# Mutating a minibinder against a Nesterenkonia metal-binding protein

The target is a TIGR03085 family metal-binding protein from Nesterenkonia.

Target sequence: MAPAARTTTAAVERAVLARVLEEAGPEAPTLCAGWDAQDLAAHLVMRDGHLDLLARRRIPTPGAHFRGEPPAEGVLDFGDLLERFAAGAPRWSPARIGPVDEAMNTLEFFVHAEDVLRAGAEAPSPRRDLDPAVEARLWSFAAKTLFLVAARSQHLRVAWVSPGFGAVTHGRRRDPLQIVEGAPGELVLRAFGRGQVADVTVREV

Starting binder: DDDEELFEIFKKYAALILSDDDDDDDKVDSILSFARENGASDEFIEKLAKLLNDPTIKFTLYKMMFMMPPEEFMDFLDKLVQ

Structure prediction before any mutation:
């Protein structure tokens, strides 16, 4: 199987997210609309493609816990969900995890860790220190994908600027220009719809 | 029905498994089906389909659909199509 000595950026952020969820507890709020921490954990286990758990209905429905619905018989509790998530996706999972999926997983686990850590904030929270490889992966992937789609969704031409990493501009020439500057993770949070809690500088031109 | 819910969950994860580089039409169908299930009009669907001709938008939206609550993804689509 995979060598035990290699740690991917997705694995780094998976471990962070698992720890953040464990410390927050099942009822902690998140920035995911309609999901508390247990709902988010259920989503993450479901997303990993544990087909045995899916087929046996062992994963609670994301959103049900936030809504106060009683758990269906046989579903995993929060601690079991975290144990499954922290262990990583199943080795024989039919899920395809290539370099692009690795980058997207890194982004997802990063954003969801911040969804827990920044829940309830009305302004940017202090940034955690990111693994340098994670930060570089967030920049390189988001610059080509998420930042384009985010600019289009806002109907803006956006210059996404990150000192030490670079700058990319997306959007149509006729759209108003906005300059957004910050660390890669903060730019990702803003582009992913968490702008209220993202530590970025925004300038209209 | 529990069997219908489990089947829909399996379909979503099967689509991810089958969504390697040779399954682009399934990505479009999946996104458009999501929008229809969440109340999108025929006009909205037509505009969204045109946007999905861009491979980067298609790819990025497909992945985002599996990253967030359905309500959040629909809100994002609303802004995108506007």
């Amino acid at each position: 199987m995979a060598p035990a000595a290699r740690t991917t950026t997705a694995a780094v952020e998976r471990a962070v997210l698992a720890r953040v969820l464990e410390e927050a507890g099942p009822e902690a709020p998140t920035l995911c609309a309609g999901w508390d921490a247990q709902d988010l954990a259920a989503h993450l286990v479901m997303r990993d493609g544990h087909l045995d758990l899916l087929a046996r209905r062992r994963i609670p429905t994301p959103g049900a816990h936030f809504r106060g619905e009683p758990p269906a018989e046989g579903v995993l509790d929060f601690g079991d969900l975290l144990e499954r998530f922290a262990a990583g996706a199943p080795r024989w999972s039919p899920a395809r995890i290539g370099p692009v999926d690795e980058a997207m997983n890194t982004l997802e686990f990063f954003v969801h860790a911040e969804d827990v850590l920044r829940a309830g904030a009305e302004a940017p929270s202090p940034r955690r220190d990111l693994d340098p490889a994670v930060e570089a992966r967030l920049w390189s992937f988001a610059a080509k994908t998420l930042f384009l789609v985010a600019a289009r969704s806002q109907h803006l031409r956006v210059a996404w600027v990150s000192p030490g990493f670079g700058a990319v501009t997306h959007g149509r020439r006729r759209d108003p220009l906005q300059i957004v500057e910050g660390a890669p993770g903060e730019l990702v949070l803003r582009a992913f719809g968490r702008g209220q809690v993202a530590d970025v500088t925004v300038r209209e031109v | 029905d529990d069997d219908e819910e489990l089947f829909e969950i399996f379909k979503k994860y099967a689509a991810l498994i089958l969504s390697d580089d040779d399954d682009d039409d399934d990505k479009v169908d999946s996104i458009l089906s999501f929008a229809r299930e969440n109340g999108a009009s025929d006009e909205f669907i037509e505009k969204l389909a045109k946007l999905l001709n861009d491979p980067t938008i298609k790819f990025t939206l497909y992945k985002m659909m599996f990253m967030m609550p359905p309500e959040e993804f629909m809100d994002f689509l609303d802004k995108l199509v506007q």

Every structure and binding effect described here is predicted by computation, not measured.

## Helix 1 and the turn into helix 5

Round 1 changes the starting binder's Phe66 to Leu and Glu72 to Asn. Phe66, on helix 4, only grazes the target, while Glu72, on helix 5, lies against target Cys32 and Ala33, hydrogen bonds to the Ala33 backbone and forms a salt bridge with Arg194. The predicted consequence for complex formation is a large loss. No reliable pose emerges, so the starting design remains the template, the best design so far. Asn is shorter and uncharged, making the salt bridge a plausible casualty, though Leu66 could contribute.

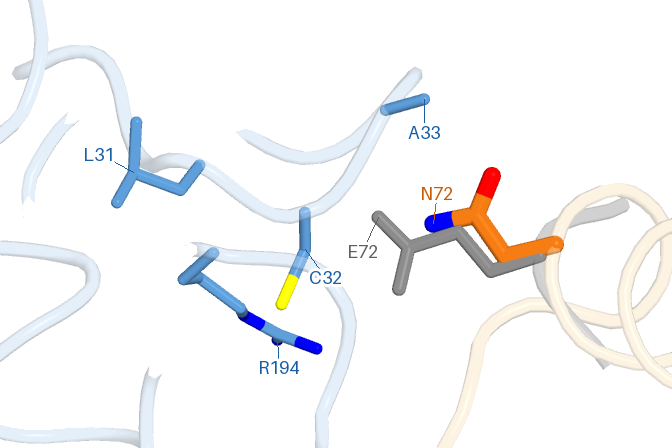
Glu72 to Asn near target Cys32, Ala33 and Arg194, with the old side chain gray, the new one orange and target residues blue. Dashes in these pictures mark polar contacts in a single prediction; the text goes by what most predictions agree on, which may be fewer bonds.

Round 2 makes Ala14 to His and Ile17 to Lys on helix 1. Ala14 has no lasting contact, and Ile17 rests on target Pro94. Against the target, this variant shows a predicted gain in affinity and becomes the template. His14 reaches target Gly49, and Lys17 keeps the Pro94 contact despite bringing a positive charge near target Arg47. The longer reach of His may explain the gain, but neither mutation is tested alone.

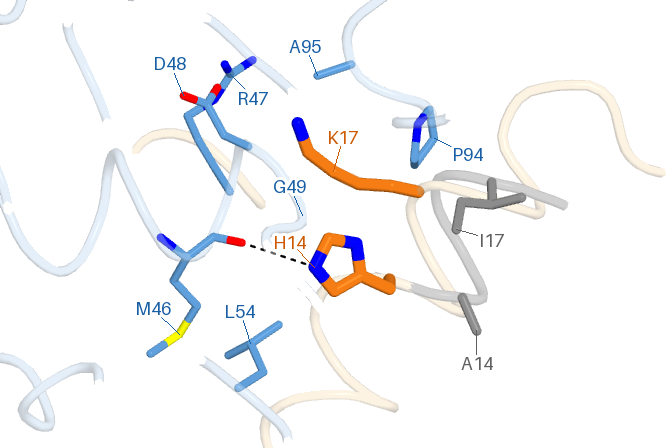
Ala14 to His and Ile17 to Lys near target Arg47, Gly49 and Pro94, with the old binder overlaid on the new pose.

Round 3 combines Met67 to Gly, Pro69 to Leu and Glu72 to Met. Met67 sits against target Met104, Glu108 and Phe192, its backbone hydrogen bonded to His112. The loop residue Pro69 covers target Cys32, Ala33 and Trp35, beside Glu72. With these in place, the binder is predicted to fall far short of the template. It has no dependable pose, perhaps because it gives up a large side chain, a rigid loop residue and a charge all at once.

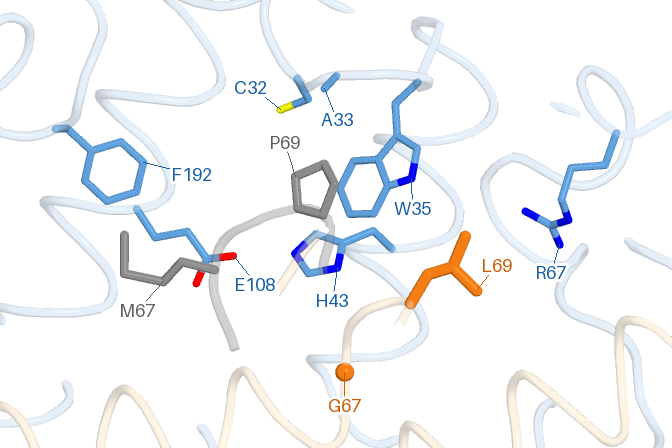
Met67 to Gly and Pro69 to Leu, overlaid on the earlier pose near target Cys32, Trp35, Glu108 and Phe192.

Round 4 tries Lys17 to Met, at the contact with target Pro94, and Glu72 to Tyr, at the bridge to target Arg194. The modelled variant associates far less readily than the template, and its placement is uncertain. Position 17 has already accommodated nonpolar Ile, so I suspect the bulky, uncharged Tyr72 more.

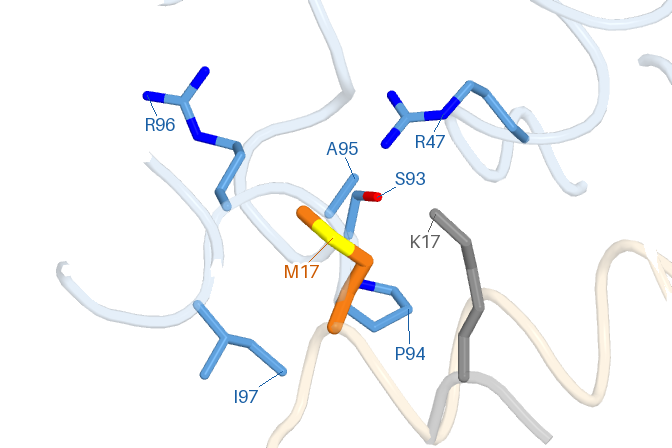
Lys17 to Met, overlaid on the earlier pose near target Arg47, Pro94 and Ala95.

## The faces of helices 1 and 4

Round 5 makes Asp2 to Ala, Phe10 to Asn and Leu80 to Tyr. Asp2 pairs with target Arg57, Phe10 leans on target Leu51, and Leu80 lies against target Arg152 and Ser153. In silico, these mutations should lower affinity sharply. Tyr80 keeps the same neighbours, but the pose shifts: helix 1 loses contacts with target Met46, Ala55 and Arg57 and turns up near Leu177 and Ile179. Removing both a salt bridge and an aromatic ring may leave that helix unanchored.

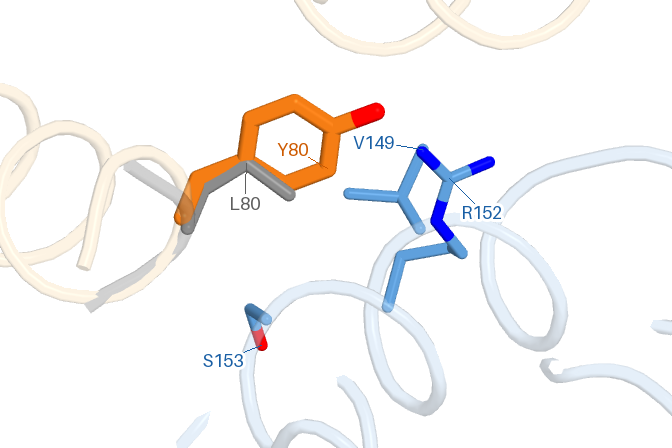
Leu80 to Tyr beside target Val149, Arg152 and Ser153.

Round 6 brings Leu6 to Ile, Phe59 to Tyr and Met67 to Phe. Leu6 touches target Leu54, Ala55 and Arg57, Phe59 sits on Val100, Phe141 and Thr145, and Met67 lies between Met104 and Phe192. Carrying these, the design is predicted to be a much weaker binder than the template. All three new residues keep their partners, although binder Met64 loses target Leu146. The contacts don't really explain so large a drop.

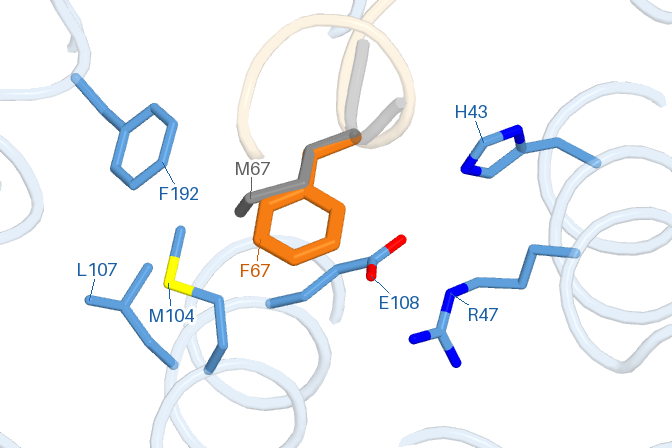
Met67 to Phe among target Met104, Leu107, Glu108 and Phe192.

Round 7 tests Leu6 to Met, Leu61 to Phe and Pro69 to Lys. Leu6 meets the target around Ala55, Leu61 only brushes Val149, and Pro69 covers the loop bearing Trp35. For complex formation, the computed result is a heavy loss, with no credible pose. A flexible, charged Lys probably replaces that compact ring poorly, and Phe61 might crowd the binder's own helices.

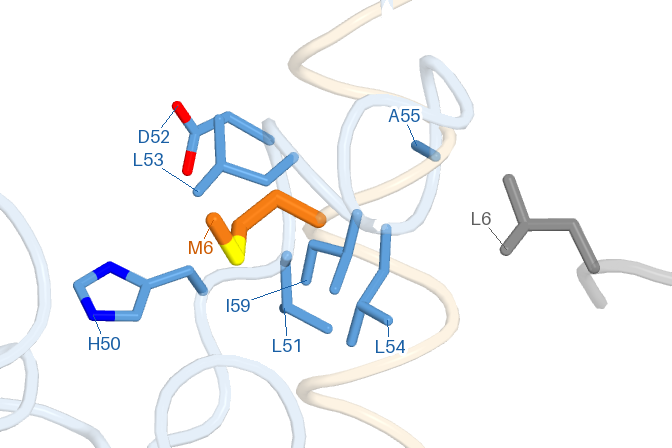
Leu6 to Met, overlaid on the earlier pose near target Leu51, Leu54 and Ala55.

Round 8 changes the binder's Leu51 to Tyr, on helix 3, and Leu61 to Ala. These leucines make only glancing contact with target Arg152 and Val149, respectively. The variant shows a large predicted loss in affinity and cannot be placed with confidence. So little contact can hardly account for that, which suggests that one or both support the binder's fold.

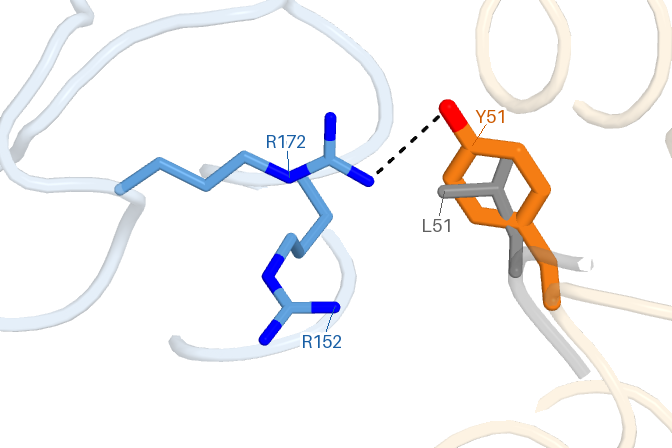
Binder Leu51 to Tyr near target Arg152 and Arg172.

Round 9 makes Ala15 to Lys, Lys63 to Tyr and Phe66 to Val. Ala15 has no regular partner, Lys63 bridges to target Asp101 and lies on Met104, and Phe66 skims target His43 and Glu108. With these in place, the binder appears in the prediction to outbind the template, and it takes over that role.

Tyr63 gives up the salt bridge but rests on target Met104, Phe141 and Thr145, hydrogen bonding to Thr145 and the Leu146 backbone. Val66 settles against target Arg47, while Lys15 finds no partner. Elsewhere, binder Phe10 picks up target Pro94 as Lys17 leaves it, and binder Thr56 and Met64 lose target Leu148 and Phe192, respectively. A ring tipped with a hydroxyl seems well suited to this greasy patch with polar groups in reach, but the gain belongs to the three mutations together.

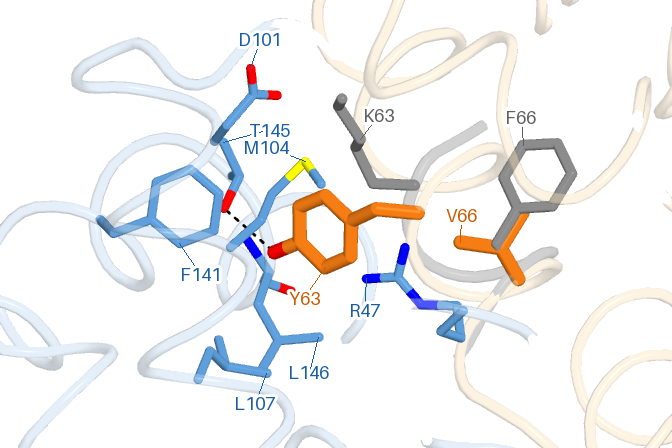
Lys63 to Tyr and Phe66 to Val among target Arg47, Asp101, Met104, Phe141, Thr145 and Leu146.

## Along helices 1, 2 and 5

Round 10 tries Leu18 to Glu on helix 1 and Ser30 to Leu on helix 2, neither of which normally touches the target. The modelled variant associates about as readily as the template, which is kept. The new side chains also stay clear of the target, probably explaining the tolerance, though binder Phe10 slips off target Pro94.

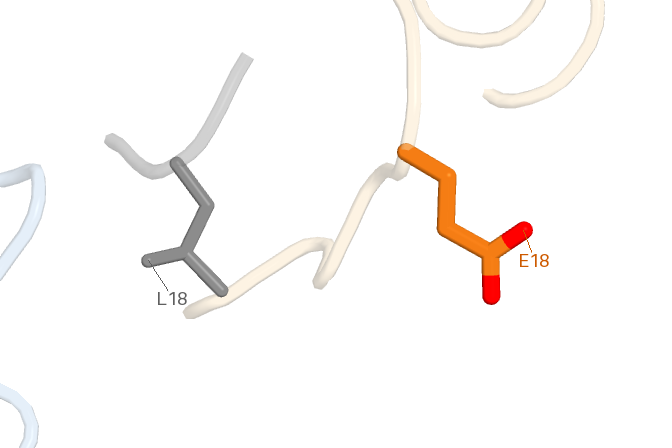
Leu18 to Glu, with the old binder overlaid on the new pose and no target residue close enough to draw.

Round 11 makes Tyr13 to Phe and Glu71 to Asn. Tyr13 rests on target Met46, and Glu71 just reaches target Ala33. In silico, the pair should leave affinity about the same, so the template stays. Asn71 remains marginal, Phe13 has no stable contact and binder Pro69 loses target Ala33, while binder Phe7 gains target Trp92. These small changes may offset one another.

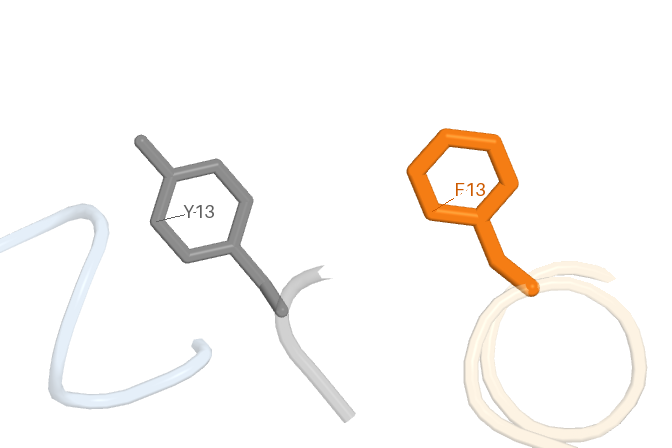
Tyr13 to Phe, with the old binder overlaid on the new pose and no target residue within drawing range.

## Helix 4 and its neighbours

Round 12 combines Phe59 to Val, Thr60 to Leu and Gln82 to Lys. Phe59 spans target Val100, Met104, Phe141 and Thr145, Thr60 sits on Thr145 and Val149, and the terminal Gln82 hardly meets His155. Carrying these, the binder is expected to be far weaker than the template, and no convincing pose appears. Val probably cannot fill the ring's space, while Leu may be too large for the Thr site.

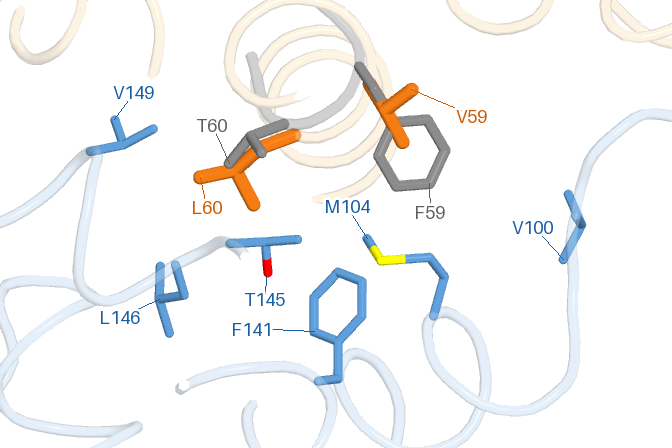
Phe59 to Val and Thr60 to Leu near target Val100, Phe141, Thr145 and Val149.

Round 13 makes Leu16 to Ala and Leu61 to Asp. Leu16 lightly touches target Asp101 and Met104, as Leu61 does Val149. The predicted effect on complex formation is a severe loss, leaving the pose unresolved. Phe, Ala and Asp at position 61 have now all accompanied large drops, consistent with Leu fitting the binder's core, although it never changes alone.

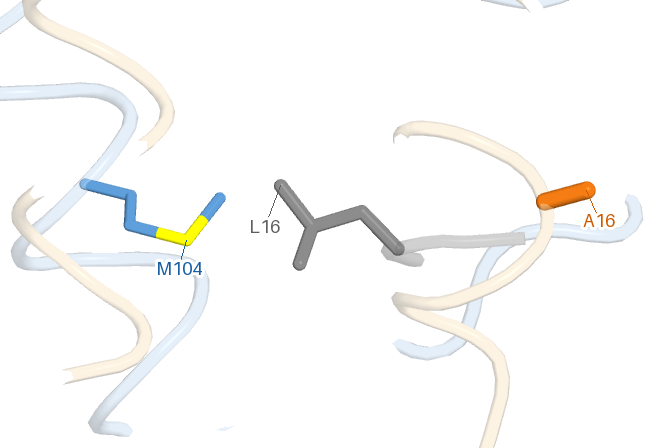
Leu16 to Ala, overlaid on the earlier pose near target Met104.

Round 14 tests Asp2 to His, Phe59 to Ile and Pro69 to Lys. Asp2 has no persistent contact in this template, whereas Phe59 occupies the patch around target Phe141 and Pro69 lies against Trp35. The variant shows a steep computed loss in affinity, with no trustworthy pose. Ile lacks the broad face of Phe and Lys the rigidity of Pro, so either could be responsible.

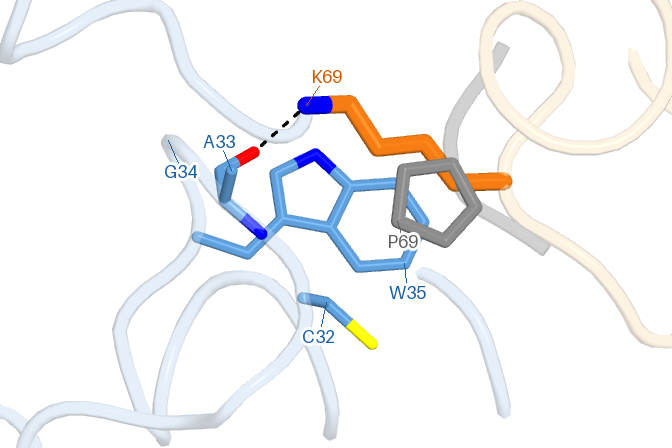
Pro69 to Lys beside target Cys32, Ala33, Gly34 and Trp35.

Round 15 pairs binder Leu51 to Tyr, on the fringe near target Arg152, with Glu72 to Leu, at the link to target Ala33 and Arg194. With both in place, the binder is predicted to underperform the template by a wide margin. No settled pose is found. Like Asn, Met and Tyr before it, Leu72 cannot form the salt bridge, but Tyr51 also featured in an earlier drop.

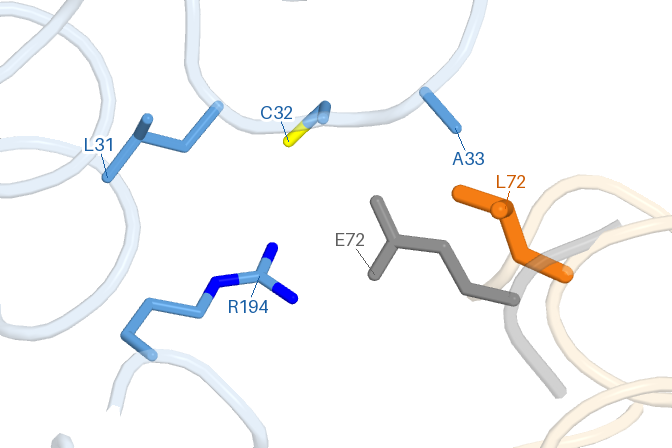
Glu72 to Leu, overlaid on the earlier pose near target Cys32, Ala33 and Arg194.

Round 16 makes Phe10 to Arg, Met64 to Phe and Met67 to Tyr. Phe10 contacts target Leu51, Leu54 and Pro94, Met64 touches Leu146, and Met67 nestles among Met104, Leu107, Glu108 and Phe192. The modelled variant associates much less readily than the template and has no well-defined pose. Arg brings charge to a nonpolar patch, and stiff rings may not fit where flexible Met does.

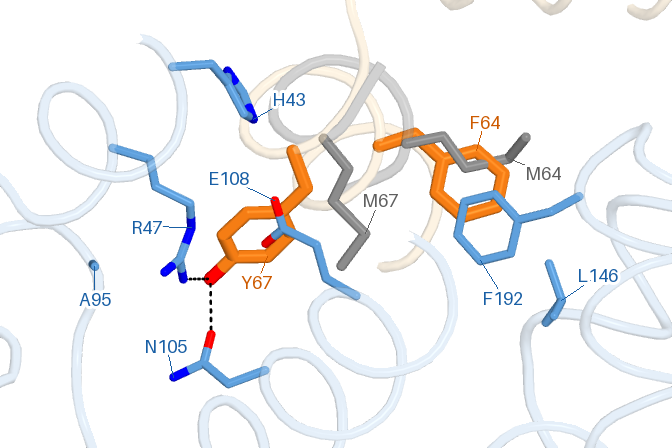
Met64 to Phe and Met67 to Tyr near target Glu108, Leu146 and Phe192.

## What the target wants

The best design comes from round 9, with a confidently modelled interface and better predicted binding than the start. It carries Ala14 to His, Ala15 to Lys, Ile17 to Lys, Lys63 to Tyr and Phe66 to Val.

Final binder: DDDEELFEIFKKYHKLKLSDDDDDDDKVDSILSFARENGASDEFIEKLAKLLNDPTIKFTLYYMMVMMPPEEFMDFLDKLVQ

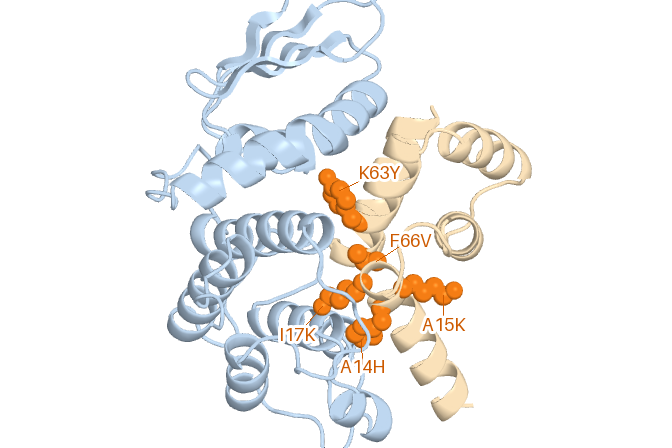
The final complex, with the target pale blue, the binder pale orange and side chains that differ from the start as orange spheres.

Mutations always came in groups, so each positional preference is an inference. The predictions favor a largely nonpolar helix 4: Phe59 and Tyr63 against target Met104, Phe141 and Thr145, a small Thr60 by Val149, flexible Met64 and Met67 by Leu146 and Phe192 respectively, and Val66 against Arg47. Beyond it, they favor a rigid Pro69 on the target's Cys32 to Trp35 loop and an acidic Glu72 facing Arg194. Binder Phe76 and Leu80 extend the nonpolar contact to target Ser153.

On helix 1, they favor Leu6 by target Ala55, an aromatic Phe10 on target Leu51 and Leu54, and His14 hydrogen bonded to the Gly49 backbone. Binder positions 13, 18, 30 and 71 look more forgiving.

The predictions argue against neutralizing Glu72, replacing Pro69 or Phe59, making position 10 polar, or putting Gly or a ring at 67. They also discourage changing the binder's Leu51 and Leu61, which hardly meet the target but may hold the helices in place.